Our target is a DUF1659 domain-containing protein from Carboxydothermus, and the sequence shown may be just one domain of it. The site is a set of β-strands and their adjoining loops, where positively charged side chains lie among aromatic ones.

Here is the target: MAVIANKVDTVLRLKLITGDDGSGNPVYAFRSYNNIKPAANNEDLYAVAVALAELTGLPLNGVFRNDTELLYNVQTGG

And here is the starting binder, a nanobody of 125 residues: QVQLVESGGGLVQAGGSLRLSCAASGRTSSLEAMGWFRQAPGKEREFVAAIDLIIGETYYADSVKGRFTISRDNAKNTVYLQMNSLKPEDTAVYYCAAVDDPWFYVTRPSDYKYWGQGTQVTVSS

A model of the two together, with the target as the first chain:
Amino acid sequence: MAVIANKVDTVLRLKLITGDDGSGNPVYAFRSYNNIKPAANNEDLYAVAVALAELTGLPLNGVFRNDTELLYNVQTGG
Amino acid sequence: QVQLVESGGGLVQAGGSLRLSCAASGRTSSLEAMGWFRQAPGKEREFVAAIDLIIGETYYADSVKGRFTISRDNAKNTVYLQMNSLKPEDTAVYYCAAVDDPWFYVTRPSDYKYWGQGTQVTVSS
Repeated sequence: MAVIANKVDTVLRLKLITGDDGSGNPVYAFRSYNNIKPAANNEDLYAVAVALAELTGLPLNGVFRNDTELLYNVQTGG
Repeated sequence: QVQLVESGGGLVQAGGSLRLSCAASGRTSSLEAMGWFRQAPGKEREFVAAIDLIIGETYYADSVKGRFTISRDNAKNTVYLQMNSLKPEDTAVYYCAAVDDPWFYVTRPSDYKYWGQGTQVTVSS
């Protein structure tokens, strides 16, 4: 009996700086990209995130990957 | 459609604490963030705090930083605002709000599509 995880959904989330609130605090905007293949590796996703941020013209402050996994039991290992 | 229901408001003396709750129901899987805004009489609605539902990061207005804490219950689609060291200036109607747009600004009220009816918080001196 082996429980495995299958990634069924991946969201790429960009945290961008849009400016300053006049008190020294950064103001943030977010961009989520939903239709990301779960098999994509982190290095490629980061490169995509940088390219997308460059298109916005806003400084990139964070790159996040959010995966949803389905856990299920398989009788034989692959 | 998403419905938001606030609870936990009330009257409290300065220095006291309250905890607000906001329960989200309906099509909650599309939500990107939830947060709290407040409006005192004669003033514009202002940002208080928000939590990003995808990445778990939290954001606070300067006026509440260090006193208020936003958190969530992952299983219940509920967001909490713990308000400590309350001041008379915190007196306002507090609104829960939510964003389902994948492209949004965390502190901008116009980006929040869903709003609760509000709960009154009154801090007496």

Residues are numbered sequentially along each chain, not by an antibody scheme. Nothing here has been measured at the bench; every structure and every change in binding is a computed prediction. Each variant is made from, and compared with, the best design so far, which I'll call the parent sequence.

We begin with Ile55→Met in the binder's CDR2 loop, where isoleucine rests against the target's Arg13 and Phe64. The predicted outcome, compared with the parent sequence, is a loss. The variant cannot be placed reliably on the target, so we can only suppose that a longer, more flexible side chain fits less well.

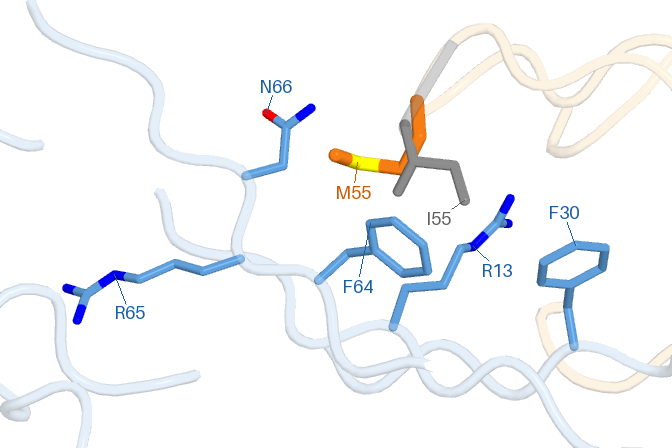
Ile55→Met near target Arg13 and Phe64, with the old side chain in gray, the new one in orange and target residues in blue. In every panel, a dashed line is a polar contact in that particular model; the text goes by what most predictions agree on, which may be fewer bonds.

Now take Ile54→Trp with Val106→Ile. Ile54, in CDR2, touches target Arg13 and Asn66, with a backbone hydrogen bond to the latter; Val106, in CDR3, pairs its backbone with that of target Tyr28. Together the mutations are expected to make a superior binder, and both enter the parent sequence. Trp54 gives up the hydrogen bond but spreads over target Val11, Arg13, Phe64 and Asn66. Ile106 keeps the pairing and leans on target Tyr28 and Phe30. Elsewhere, binder Glu32 and Tyr59 gain hydrogen bonds to target Arg13 and Lys15, respectively. Burying more surface probably helps, though we cannot credit either mutation alone.

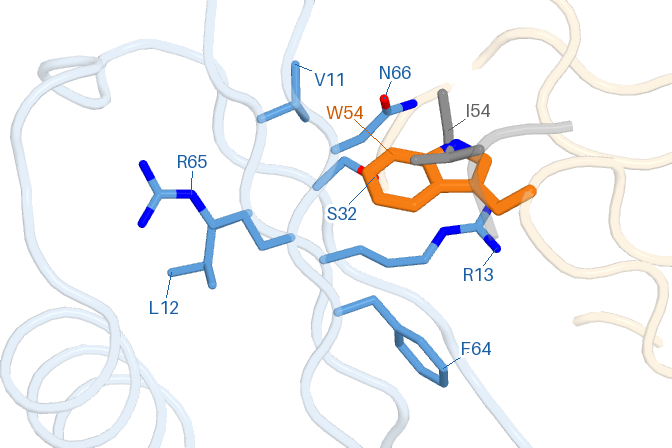
Ile54→Trp with target Val11, Arg13, Phe64 and Asn66.

Ile106→Arg puts a positive charge where isoleucine meets the rings of target Tyr28 and Phe30. All told, this variant is predicted to bind far more weakly. No dependable structure emerges, but a long, charged side chain plausibly pays too much to shed its water here.

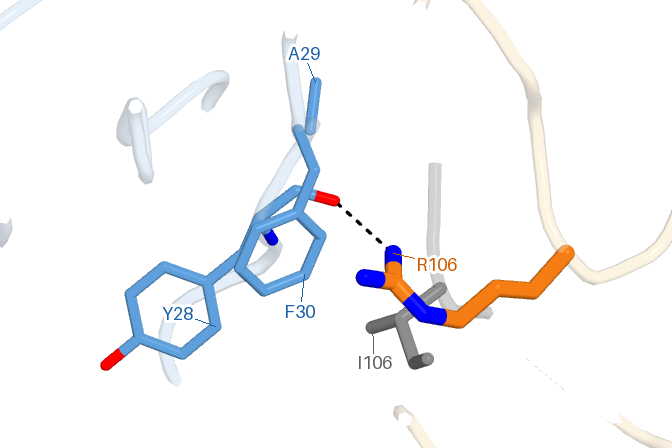
Ile106→Arg beside target Tyr28, Ala29 and Phe30.

Phe104→Lys changes a CDR3 residue that lies against target Phe30 and shares a backbone hydrogen bond with it. Checked in silico, this looks like a large downgrade. The new contacts are uncertain, though lysine presumably cannot replace the broad, nonpolar face of a ring.

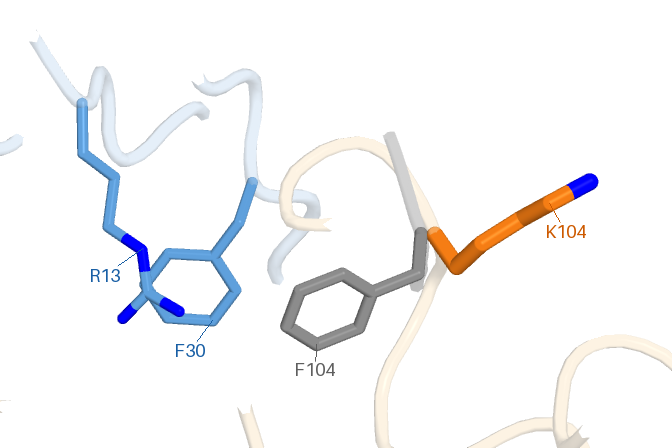
Phe104→Lys laid onto the earlier design's pose, with target Arg13 and Phe30.

Back in CDR2, Glu57→Asp shortens the side chain that forms a salt bridge with target Lys15. The modelled binder is neither appreciably tighter nor looser, so the parent sequence keeps glutamate. Aspartate still makes the bridge, suggesting that the pair can tolerate a small change in reach.

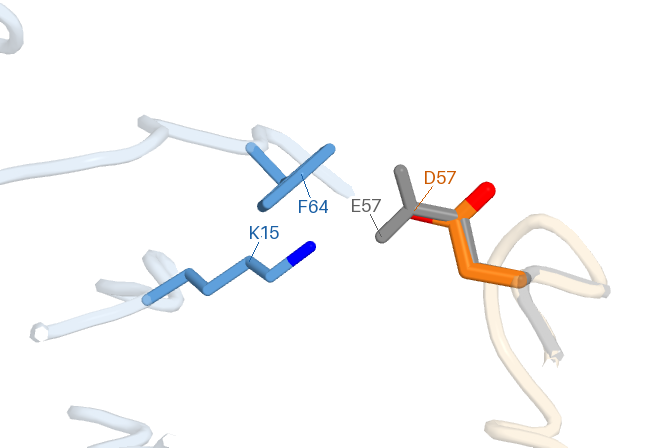
Glu57→Asp with target Lys15 and Phe64.

Phe104→Tyr adds a hydroxyl to the ring beside target Phe30. If we apply it, binding is predicted to go down. Tyrosine keeps the Phe30 contacts and adds a hydrogen bond to target Arg13, while binder Glu32 loses its backbone hydrogen bond to that arginine. That may be a poor trade in this parent sequence.

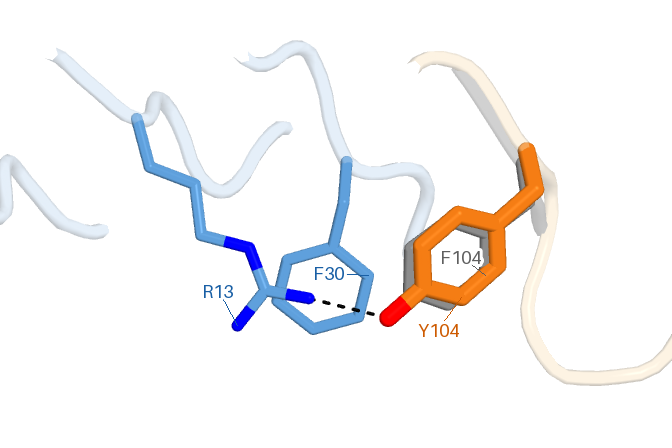
Phe104→Tyr with target Arg13 and Phe30.

Glu57→Gln keeps the length of the side chain paired with target Lys15 and makes it neutral. The computed result against the parent sequence is a loss. There is no trustworthy pose to inspect, but the comparison with aspartate suggests that charge matters more than length here.

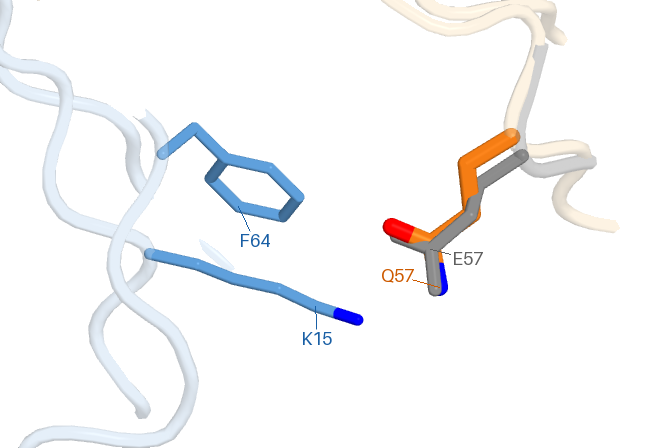
Glu57→Gln near target Lys15 and Phe64.

Next comes Tyr59→Met with Pro102→Gly. Tyr59, in CDR2, hydrogen-bonds to target Lys15 and lies against it, Tyr28 and Phe30. Pro102, in CDR3, touches target Ser32 and pairs with its backbone. The combination is predicted to be inferior to the parent sequence, and its placement is unresolved. Removing a ring, loosening the loop, or both could be responsible.

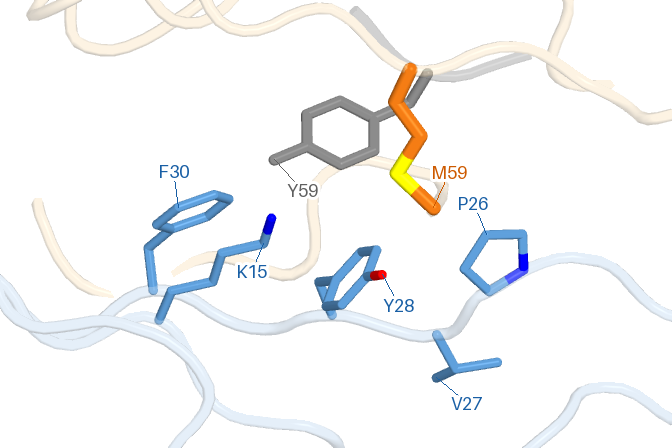
Tyr59→Met among target Lys15, Tyr28 and Phe30.

Ile106→Phe brings a ring to the spot where isoleucine contacts target Tyr28 and Phe30. On balance, this variant is expected to bind much more weakly. Without a reliable structure, my inference is that the space suits a compact side chain, and being hydrophobic is not enough.

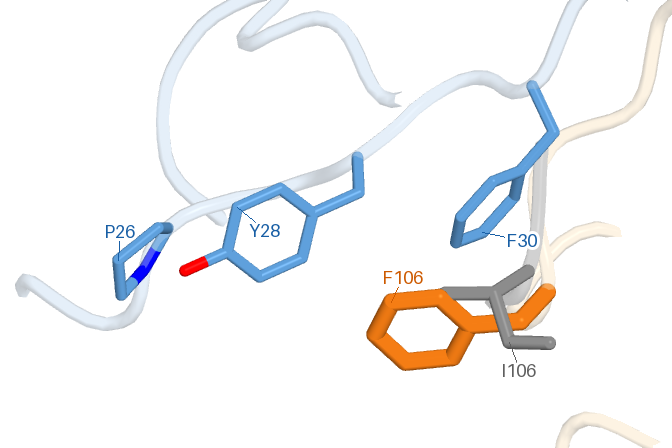
Ile106→Phe with target Pro26, Tyr28 and Phe30.

One position back, Tyr105→Pro replaces a ring that covers target Thr18 and Ala29. In silico, it looks like a severe downgrade, with no clear bound arrangement. Proline removes the aromatic surface and restricts the backbone, which might also disturb the pairing that binder residues 104 and 106 make with the target strand.

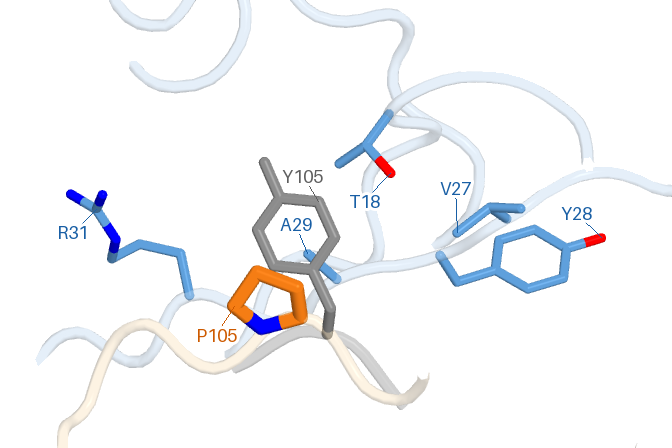
Tyr105→Pro near target Thr18, Tyr28 and Ala29.

Ile106→Thr keeps a branched side chain next to target Tyr28 and Phe30, but makes it smaller and polar. The prediction is a looser binder than the parent sequence. Its contacts cannot be assigned with confidence; a hydroxyl is probably a poorer partner for those rings than hydrocarbon is.

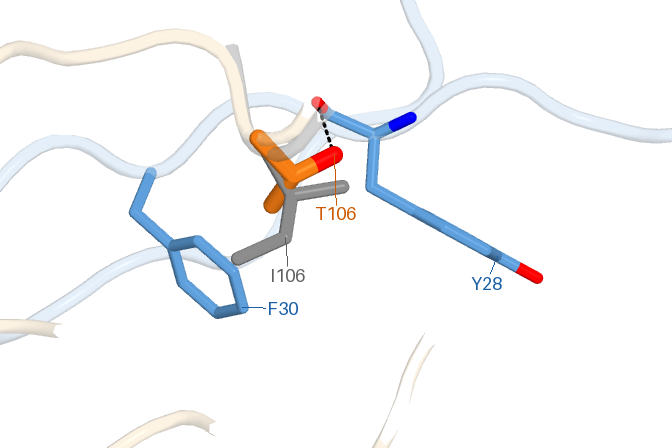
Ile106→Thr beside target Tyr28 and Phe30.

Ile55→Met returns, now with Trp54 as its neighbor and with the isoleucine touching only target Phe64. Make this mutation, and computed binding goes down. Methionine still reaches Phe64, so the contacts do not explain the loss.

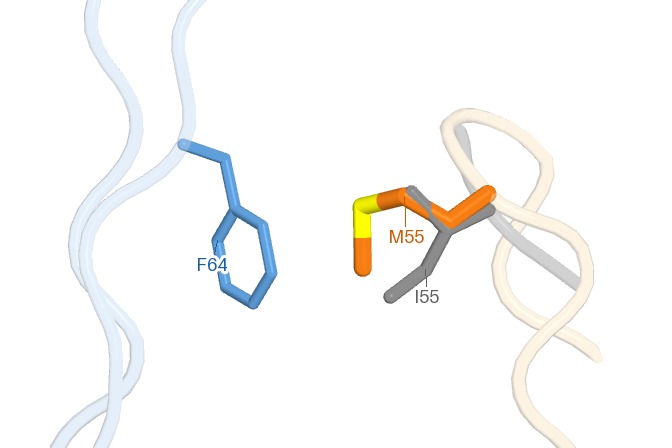
Ile55→Met with target Phe64.

Pro102→Asp puts an acid where proline touches target Ser32 and pairs with its backbone. The predicted outcome is a gain, and Asp102 joins the parent sequence. Aspartate keeps the same contacts, while the binder's neighboring Trp103 now settles against target Leu16, Ala29 and Phe30. The benefit may therefore be indirect, arising from how the loop sits.

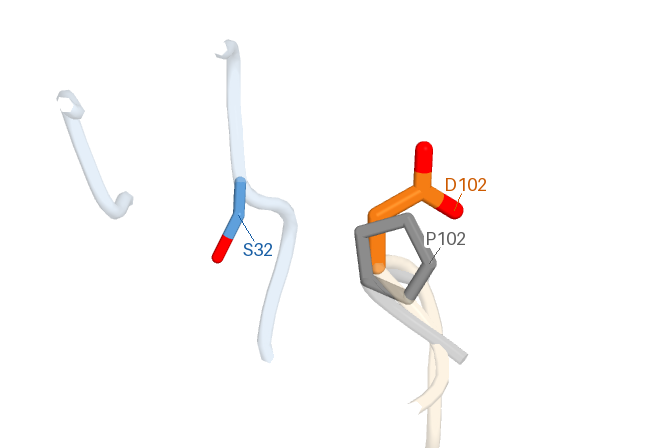
Pro102→Asp with target Ser32.

Further along CDR3, Thr107→Ala trims a residue that only grazes target Val27. The modelled binder is superior, so Ala107 is carried forward. Alanine meets target Asn25, the binder's framework Phe47 reaches target Asn25 and Pro26, and binder Tyr59 also reaches Pro26. Binder Asp62 loses its hydrogen bond to Asn25. A smaller side chain seems to let this target loop nestle closer.

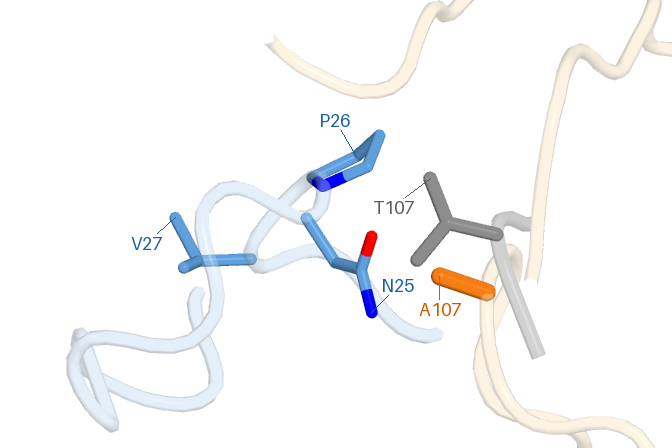
Thr107→Ala beside target Asn25, Pro26 and Val27.

Consider Asp102→His with Trp103→Glu. The aspartate pairs with target Ser32, and the tryptophan spans target Leu16, Ala29, Phe30 and Arg31. All told, the variant is predicted to bind more weakly. Histidine preserves the Ser32 contacts, but glutamate touches only Arg31. Losing the tryptophan's broad surface is a likely cause, although the two mutations are not tested separately.

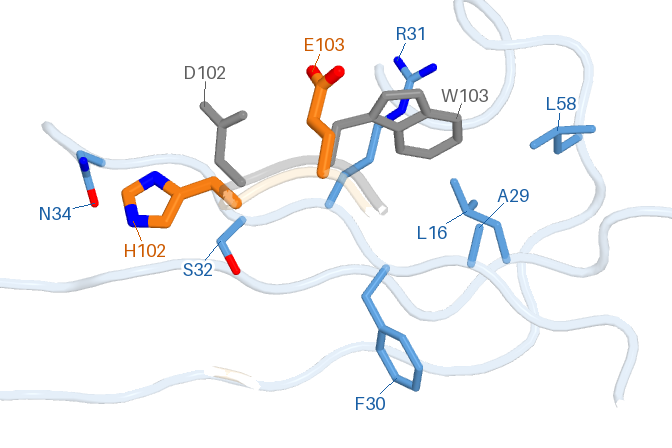
Asp102→His and Trp103→Glu with target Leu16, Ala29, Phe30, Arg31 and Ser32.

Tyr59→Phe with Asp102→Gly removes both the hydroxyl of a ring hydrogen-bonded to target Lys15 and the side chain beside target Ser32. Checked computationally, it looks like a wash, and the parent sequence stays. Phe59 loses the hydrogen bond but keeps the ring contacts, and Gly102 keeps the backbone pairing. Binder Trp103 trades target Leu16, Ala29 and Phe30 for Tyr33 and a hydrogen bond to the Ser32 backbone. Perhaps the tryptophan has two comparable resting places, or perhaps the mutations offset each other.

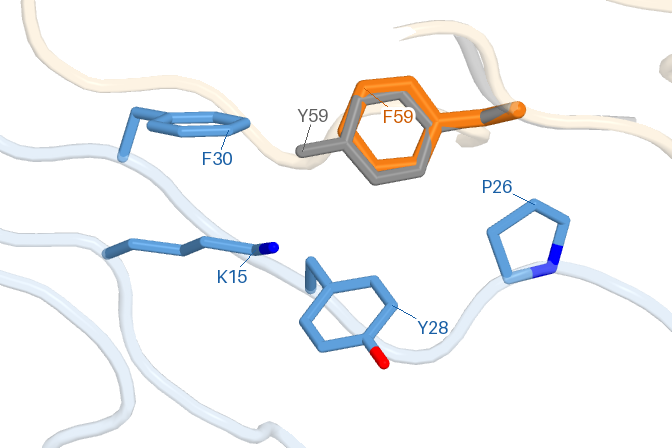
Tyr59→Phe among target Lys15, Pro26, Tyr28 and Phe30.

Phe104→Tyr comes up again, altering the ring against target Phe30 in a parent sequence that now has Asp102 and Ala107. The expected binding is about as tight as before, and phenylalanine stays. Tyrosine again hydrogen-bonds to target Arg13, but this time binder Glu32 keeps its own bond, which may be why the earlier penalty disappears.

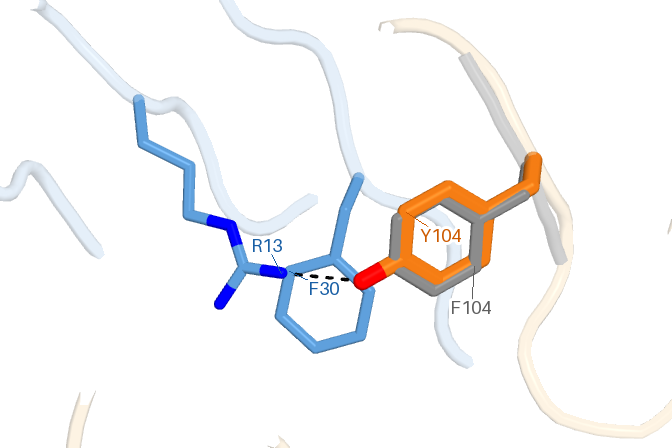
Phe104→Tyr beside target Arg13 and Phe30.

Now combine Phe104→Tyr with Tyr105→Thr, changing the ring on target Phe30 and the ring over target Thr18 and Ala29. With both applied, predicted binding falls sharply. Tyr104 makes the same contacts as before, but Thr105 only brushes the target. Binder Phe47 and Tyr59 lose touch with the target loop around Pro26, while binder Asp62 regains its bond to target Asn25. Since Tyr104 alone is neutral here, the loss points to Thr105, at least in this combination.

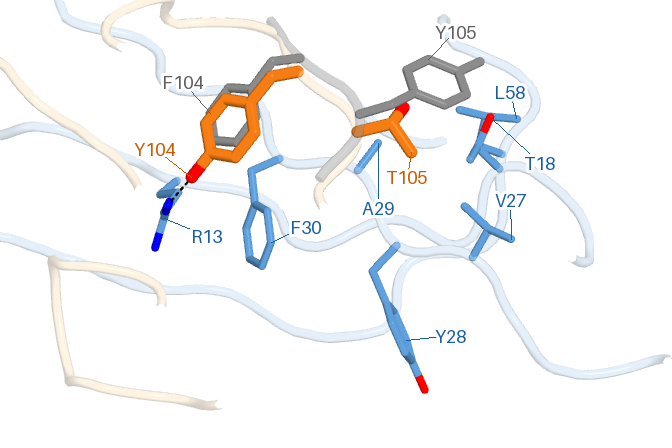
Phe104→Tyr and Tyr105→Thr with target Arg13, Thr18, Ala29 and Phe30.

Glu32→Leu with Phe104→Leu replaces a CDR1 acid that forms a salt bridge and a backbone hydrogen bond with target Arg13, along with the ring against target Phe30. The computed outcome, relative to the parent sequence, is a large loss. The variant has no convincing placement, and the missing charge, the missing ring, or both could account for the result.

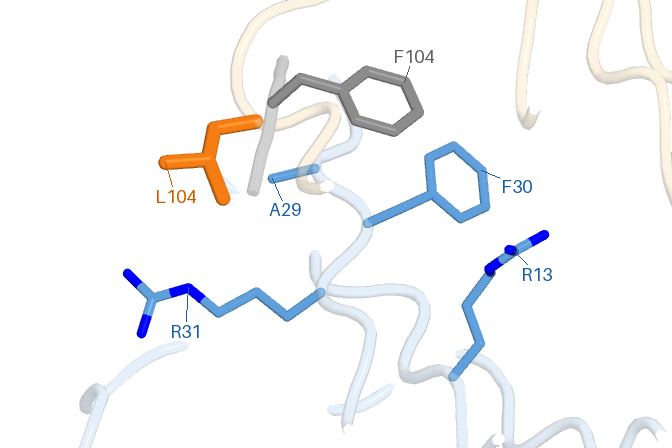
Phe104→Leu near target Arg13 and Phe30.

The best design overall carries Ile54→Trp, Pro102→Asp, Val106→Ile and Thr107→Ala. It is predicted to bind far better than the starting nanobody, with moderate confidence in the modelled interface.

Here is its sequence: QVQLVESGGGLVQAGGSLRLSCAASGRTSSLEAMGWFRQAPGKEREFVAAIDLWIGETYYADSVKGRFTISRDNAKNTVYLQMNSLKPEDTAVYYCAAVDDDWFYIARPSDYKYWGQGTQVTVSS

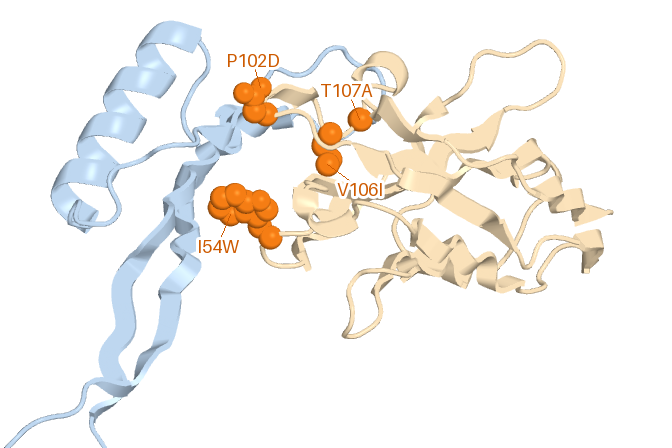
The whole final complex, with the target in pale blue, the binder in pale orange and the side chains that differ from the start as orange spheres.

So what does this target want? The predictions favor a CDR3 that runs along its strand, with binder positions 102, 104 and 106 pairing backbone to backbone with target Ser32, Phe30 and Tyr28. On the binder, they favor aspartate over proline at 102, then the aromatic run of Trp103, Phe104 and Tyr105, a compact hydrophobic isoleucine at 106, and a small alanine at 107.

Around that core, they favor acids facing the target's positive charges: binder Glu32 and Asp52 at target Arg13, though neither is tested alone, and glutamate or aspartate at binder position 57 for target Lys15. The binder's CDR2 supplies further surface through a broad tryptophan at 54, isoleucine at 55 and an aromatic ring at 59.

The predictions argue against methionine at 55, a neutral amide at 57, removing the rings from 103 through 105, and a charged, polar or bulky aromatic side chain at 106. Nor do they reward the extra hydrogen bond from tyrosine at 104, where the plain phenylalanine ring does at least as well.